# Designing a nanobody against a bacterial nucleotidyltransferase domain

The target is a bacterial polymerase beta nucleotidyltransferase domain-containing protein.

Target sequence: MVKKQAPEAVIKYAFFIRKKNPGIKKIYIFGSYAKGTSHQNSDIDLAVVFDHLSDSFDMQVDLMKMRRAFDTRIEPHPFSESDFNPSNPLANEVLRYGVEIV

Starting nanobody, numbered sequentially along the chain: QVQLVESGGGSVQAGGSLRLSCAASGVTGTVLNVGWFRQAPGKQREFVAAIYGVLRLNYYADSVKGRFTITRDNAKNTMYLQMDSLKPEDTAVYYCNANIRYGDEPQYDYWGQGTQVTVSS

The predicted pose of the binder on its target:
């Protein structure tokens, strides 16, 4: 079985979830893929920033379900815009090393 | 400081071609992504094409795939959009966009002022 290249599948996934969730403000790729240190089995970490987010756990579950049509290595991390700032350690990593994709 | 200036827009008949340019000046940071978006009257701005540098990926909206080609000339610090087989539906203002990072600061989005493309039937 020949797998699609992860970057294209990630971009398709990002456009798909934006269409399903109009409240998404920004999507970043971060972690090893953004740093150029990824390998074939690395997770593909995405930060998905919403204007308003009432329940990040439920949203993460929904985003995880959607990855099956694209690439199961995709690891979405939802944030509210108010939590997406340097005082949040994970958000700080995304801001410093992440790459906005859509 | 950073300025993106589009050029090459104009009027063309359906089936024709245009080549848009986006010249960047004042760039002192790392260019992460460059791309093109468009906006027709009364519609939301939509994605057209991008070069995702870190991902080494050129990506196109389905509506333009096979007709448009995005390229970059590093020597001229200029990005291009070759638009072939143009349709009236391609009529819009086209904007170039760049995501640039400066050291350890958050990345910034830069936009050009836009160039009009009009495709008549």
């Amino acid at each position: 079985m020949v797998k699609k290249q992860a970057p294209e599948a990630v971009i398709k996934y990002a456009f798909f979830i934006r269409k399903k969730n109009p409240g998404i403000k920004k999507i970043y790729i971060f972690g090893s893929y953004a740093k150029g240190t990824s390998h074939q089995n690395s997770d593909i970490d995405l930060a998905v920033v919403f204007d308003h987010l009432s329940d990040s756990f439920d949203m993460q579950v929904d985003l995880m379900k959607m990855r099956r049509a694209f690439d199961t290595r995709i690891e979405p991390h939802p944030f509210s815009e108010s939590d997406f700032n340097p005082s949040n350690p994970l958000a700080n990593e995304v801001l410093r090393y992440g790459v906005e994709i859509v | 400081q950073v300025q993106l200036v589009e050029s090459g827009g104009g009027s063309v008949q359906a089936g024709g071609s245009l080549r848009l340019s986006c010249a960047a000046s004042g760039v002192t940071g790392t260019v992460l992504n460059v791309g093109w978006f468009r906006q027709a009257p009364g519609k939301q701005r939509e994605f057209v094409a991008a070069i995702y540098g870190v991902l080494r990926l050129n990506y196109y909206a389905d509506s333009v795939k096979g007709r448009f080609t995005i390229t970059r000339d590093n020597a001229k610090n200029t990005m291009y959009l070759q638009m072939d087989s143009l349709k009236p539906e391609d009529t819009a203002v086209y904007y170039c966009n760049a995501n640039i990072r400066y050291g350890d600061e958050p990345q910034y989005d830069y936009w050009g002022q836009g160039t009009q493309v009009t495709v008549s039937s």

Nothing here was measured; all structures and outcomes are computed predictions.

## The three CDR loops

In the starting nanobody, our first incumbent, L32 rests on target V99 and D109 sits near the like-charged target E100. Is L32I+D109Y predicted to bind at least as well?

No, it falls far short, and no reliable pose emerges. Isoleucine's branching near the backbone may fit poorly, but either mutation could be responsible.

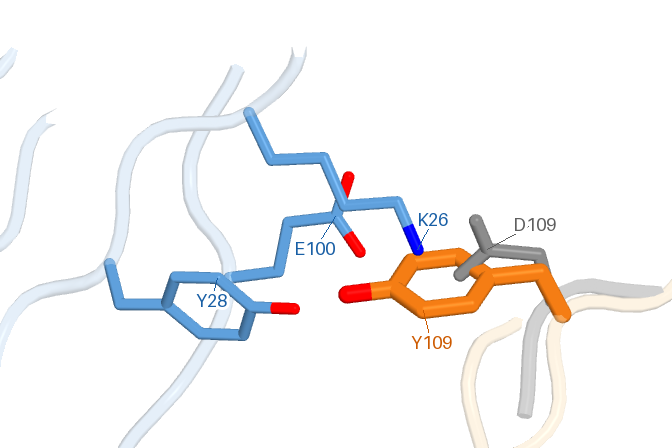
D109Y is overlaid on the incumbent's pose near target K26, Y28 and E100, with the old side chain gray, the new one orange and target residues blue. Throughout, dashed lines are the polar contacts of just the one model drawn; only those that persist from model to model count as bonds in the text.

Binder Y59, in CDR2, lies across E8, I11, K12 and F15 of a target helix. If Y59A accompanies D109Y, is binding predicted to drop?

No, it stays about level, and the incumbent remains. A59 reaches only target I11, while Y109 hydrogen-bonds to target E100, so a loss and a gain may cancel. Tolerance of D109Y here casts suspicion on L32I in the previous candidate.

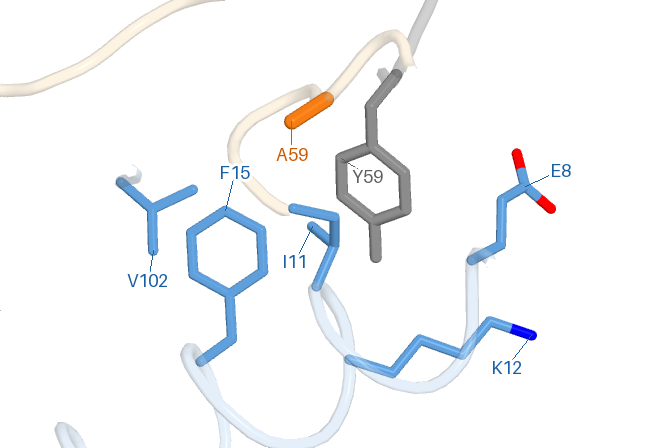
Y59A is shown with target E8, I11, K12 and F15.

Binder L57 touches target P7 and E8, and D104 in CDR3 forms a salt bridge with target R96. Would L57I+D104W be a gain or a loss?

A predicted loss. I57 keeps the same partners, while W104 trades the salt bridge for contact with target Y97. Leaving R96 may be the cost, though the mutations are not separated.

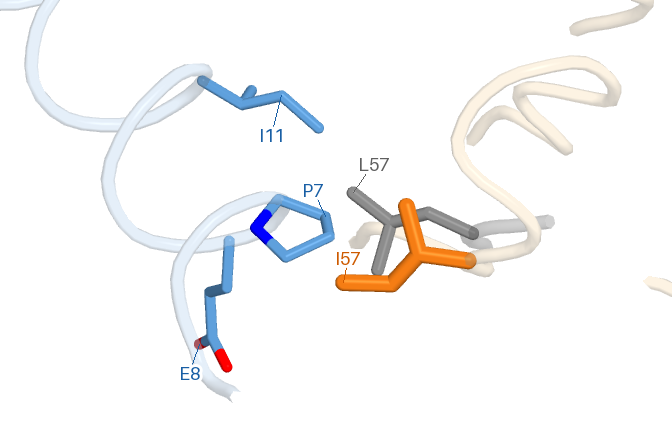
L57I appears beside target P7, E8 and I11.

L32F+L57Y puts rings where leucines meet target V99 and the target's P7 and E8, respectively. Is it predicted to improve on the incumbent?

No, it is a large step backward, without a dependable pose. Crowding is plausible, but there are no contacts to confirm it.

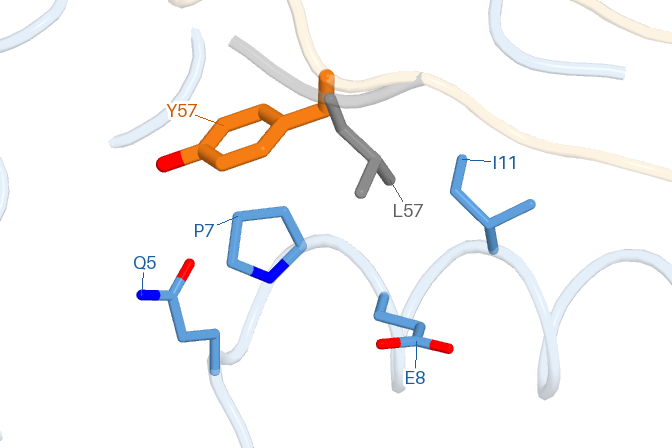
L57Y is overlaid on the incumbent's pose near target Q5, P7, E8 and I11.

In CDR3, N99 only grazes target E100, while D104 pairs with target R96. Can N99K+D104N match the incumbent?

Yes, it is predicted to surpass it, and becomes the new incumbent. K99 lies against target E100, N104 stays against R96, and binder D109 is no longer close to E100. A longer, positive side chain probably suits that acidic spot, although the pair shares the credit.

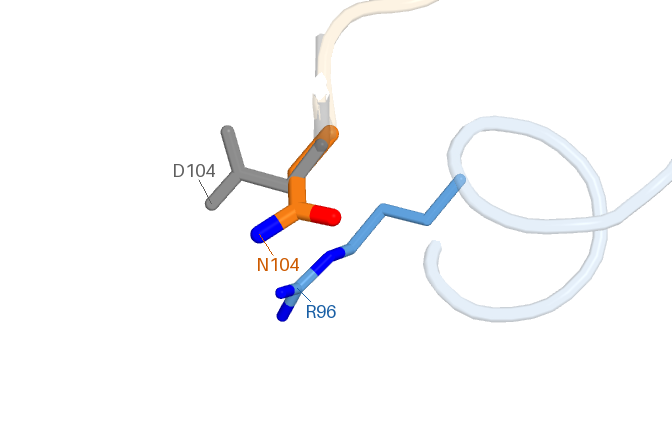
D104N is shown with target R96.

## The target's strand, its helices and the interface margins

Binder Q107 hydrogen-bonds to the backbone of target G98 and E100, whereas V34 in CDR1 has no steady partner. With V34L+Q107I, is binding expected to weaken?

Yes, sharply. L34 also lacks a partner, and I107 touches target Y28 instead. Isoleucine's side chain cannot form hydrogen bonds, which likely costs more than a new salt bridge from binder K99 to target E100 repays.

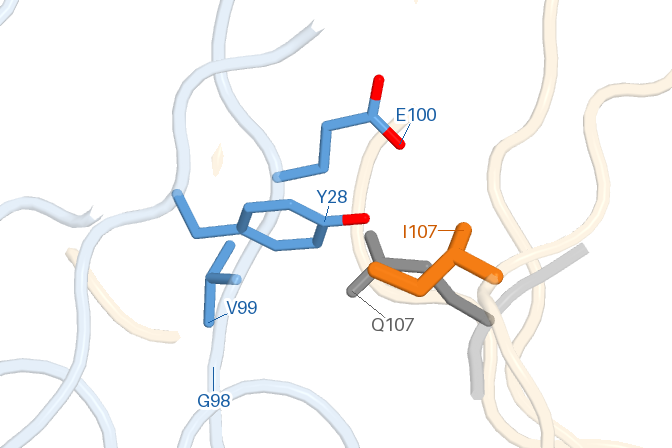
Q107I appears with target Y28, G98, V99 and E100.

L57N+Y59K replaces two CDR2 residues that cover the target helix from P7 to F15. Should we expect a gain or a loss?

A large predicted loss, with no trustworthy placement on the target. Polar and charged replacements may be poor cover for the helix's hydrophobic face.

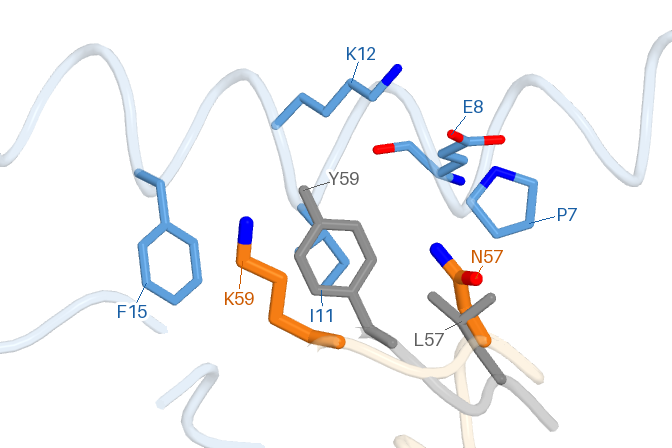
L57N+Y59K is shown along target P7, E8, I11, K12 and F15.

Binder N104 leans on target R96, and binder Y108 makes no lasting contact. Is N104D+Y108Q a predicted improvement?

No, it is roughly equal and is not kept. D104 regains its salt bridge, and Q108 finds no partner. The bridge seems to add little, suggesting that lysine mattered more in N99K+D104N.

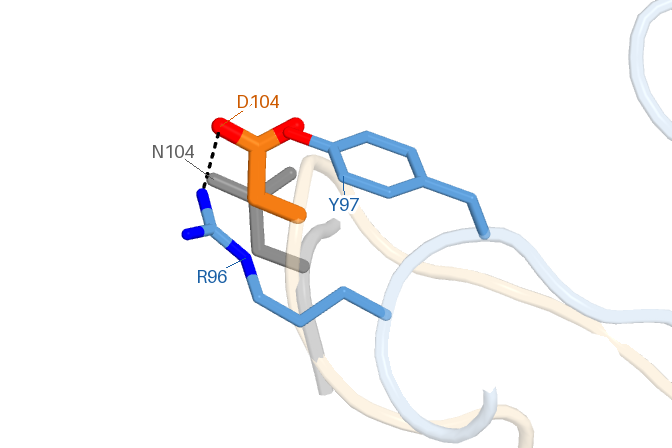
N104D appears beside target R96 and Y97.

Neither G53 in CDR2 nor D109 in CDR3 now touches the target consistently. Does G53L+D109S reach the incumbent's standard?

Yes, it exceeds it in the prediction, and both mutations are carried forward. Neither new residue makes steady contact, so the contacts do not explain the gain. Replacing glycine might stiffen CDR2, and serine removes a negative charge that once sat near target E100.

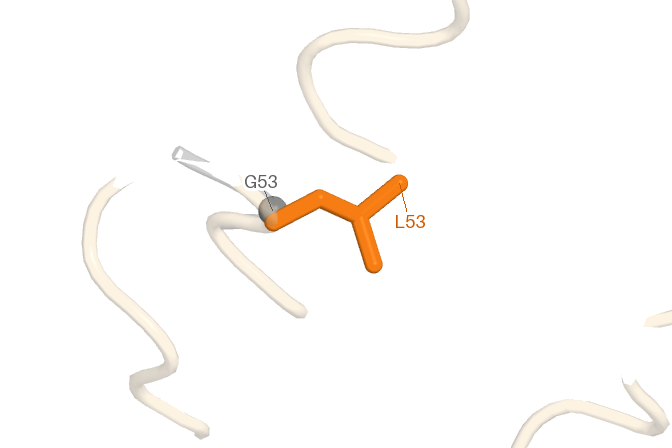
G53L is shown with no target residue close enough to draw.

V31 and V34 in CDR1 likewise lack stable target contacts. Suppose V31T+V34L is introduced: does predicted binding fall?

No, it holds level, and the incumbent stays. Both positions remain unengaged. With V34L tolerated here, Q107I is the likelier cause of the loss in V34L+Q107I.

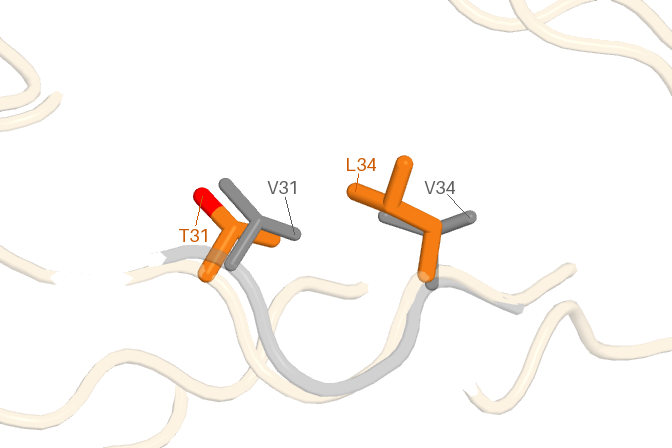
V31T+V34L is shown with no target residue within drawing range.

## The contact faces of CDR2 and CDR3

Binder L55 touches target P7, while binder R101 lies on target Y97 and hydrogen-bonds to the backbone of R96 and G98. Would L55R+R101I help or hurt?

It is predicted to hurt badly, leaving the pose uncertain. Isoleucine cannot reproduce arginine's hydrogen bonds, and a charge at 55 may be unwelcome beside proline; either could contribute.

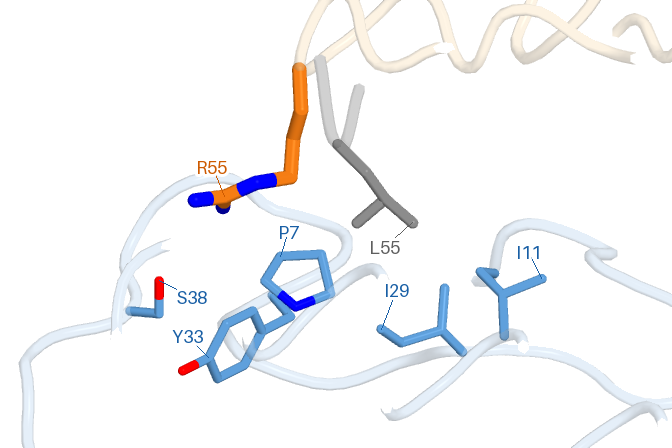
L55R is overlaid on the incumbent's pose near target P7, I11, I29 and Y33.

Y59R+Q107R replaces both the tyrosine on the target helix and the glutamine bonded to target G98 and E100. Is this candidate predicted to be better?

No, it is far worse, and no convincing complex forms. R59 might be repelled by target K12, and R107 may be too long for glutamine's backbone bonds.

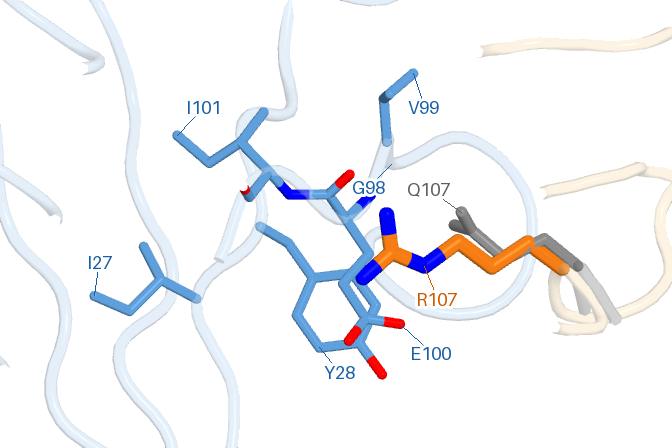
Q107R is overlaid on the incumbent's pose near target Y28, G98, V99 and E100.

Binder V54 nestles against target A34 and V99, and Y59 spans the target helix. Can V54I+Y59N hold its own against the incumbent?

No, its predicted binding falls far short. I54 keeps its partners, N59 touches only target I11, and binder Y52 loses its bond to the backbone of target I101. Since Y59A was tolerated alongside D109Y, losing the ring may not be the whole story: asparagine's polarity or extra bulk at 54 could matter too.

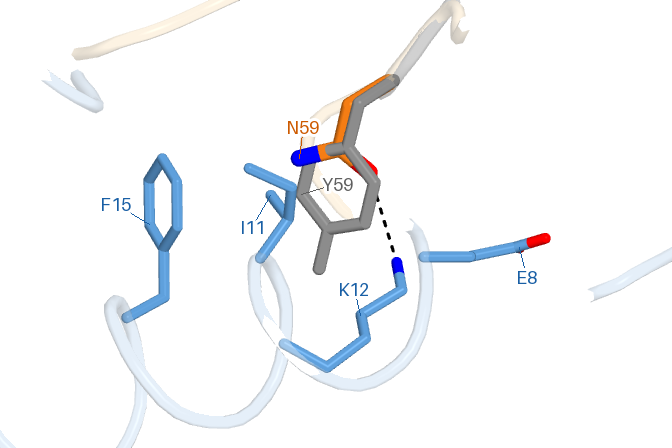
Y59N appears with target E8, I11, K12 and F15.

Binder Y52 contacts target I11 and I101 and bonds to the latter's backbone, much as R101 bonds to target R96 and G98. Would Y52F+R101N lower predicted binding?

Yes, greatly. F52 keeps the packing but, lacking a hydroxyl, loses the bond. N101 retains only the bond to R96, and binder P106 leaves target L95. Both mutations remove backbone anchors, which probably explains the drop.

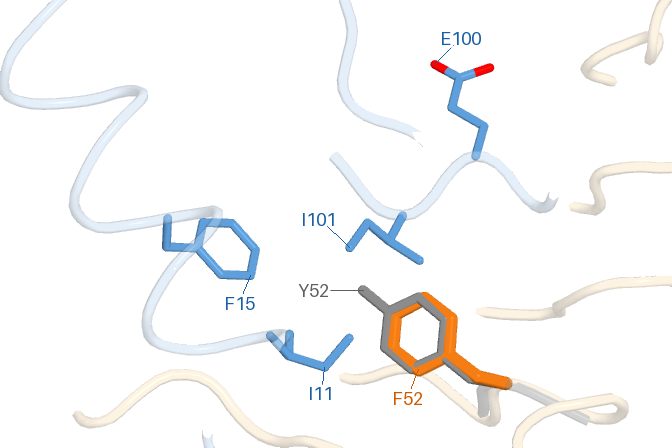
Y52F is shown among target I11, F15, E100 and I101.

V54P+R101A alters the valine against target A34 and V99 and the arginine along target R96 to G98. Is that a gain or a loss?

A heavy computed loss. P54 keeps only V99, A101 has no steady contact, and binder N104 slips off target R96. Every candidate replacing R101 has fared much worse, suggesting its reach matters, though each carried another mutation.

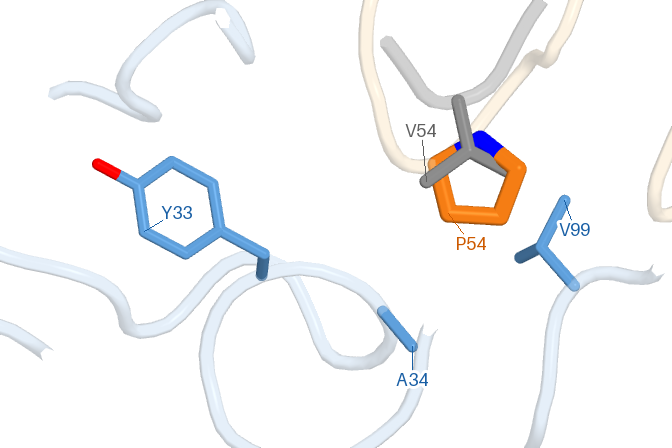
V54P appears beside target Y33, A34 and V99.

L32F+Q107Y enlarges the leucine on target V99 and the glutamine holding the backbone of target G98 and E100. Do the predictions call it an improvement?

No, a major setback. F32 still meets V99, and Y107 bonds to E100's backbone and side chain but loses G98. Binder K99 gains a salt bridge with E100. The added contacts apparently cannot make up for the bulk or the missing bond.

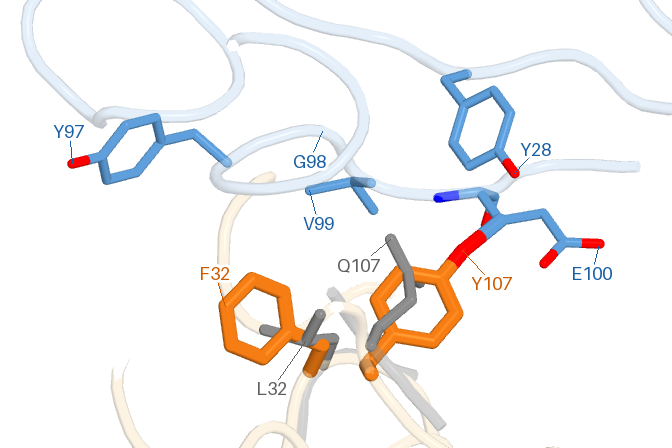
L32F+Q107Y is shown with target Y28, Y97, G98, V99 and E100.

Binder N104 now touches target R96 and bonds to it through its own backbone, while binder V34 has no regular partner. Is V34L+N104D at least as good as the incumbent?

Yes, it is predicted to match it, without displacing it. L34 stays unengaged, and D104 exchanges the hydrogen bond for a salt bridge. Again, aspartate and asparagine look interchangeable here.

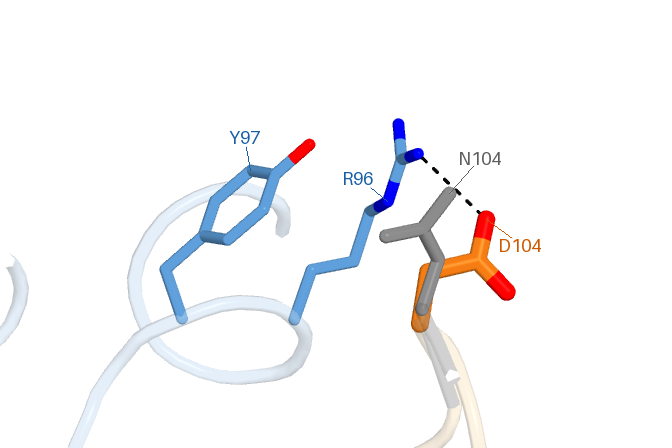
N104D is shown next to target R96 and Y97.

## The interface as a whole

The best design carries G53L+N99K+D104N+D109S. It is predicted to bind far better than the starting nanobody, with moderate confidence in the modelled interface.

Final sequence: QVQLVESGGGSVQAGGSLRLSCAASGVTGTVLNVGWFRQAPGKQREFVAAIYLVLRLNYYADSVKGRFTITRDNAKNTMYLQMDSLKPEDTAVYYCNAKIRYGNEPQYSYWGQGTQVTVSS

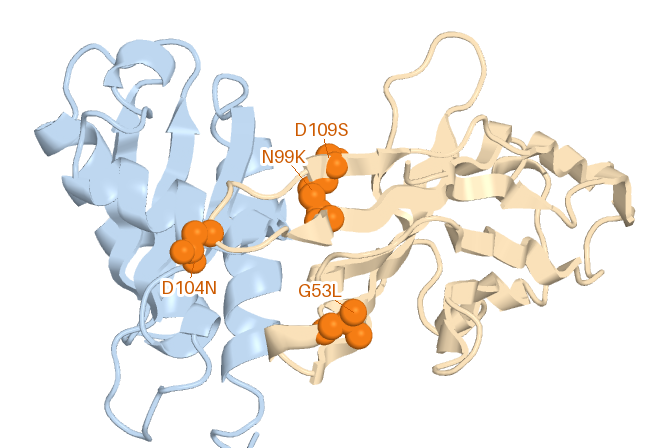
The final complex shows the target in pale blue and the binder in pale orange, with side chains that differ from the start as orange spheres.

The predictions favor a binder that hydrogen-bonds to the target's backbone between R96 and I101, using N33, the hydroxyl of Y52, the long side chain of R101 and the amide of Q107. Around these, they favor modest hydrophobic residues: binder L32 and V54 on target V99, L55 and L57 on target P7, and P106 on target L95. The rings of binder F47 and Y59 cover the target helix around F15. Because mutations came in pairs, these individual roles are inferences.

At the edges, the favored combination has lysine at binder position 99 facing target E100, asparagine or aspartate at 104 beside target R96, leucine at 53 and serine at 109. The predictions argue against replacing R101 or Q107, reshaping L32, or putting charged or small polar residues on the helix-facing side of CDR2. An extra salt bridge alone is no reason to expect tighter binding.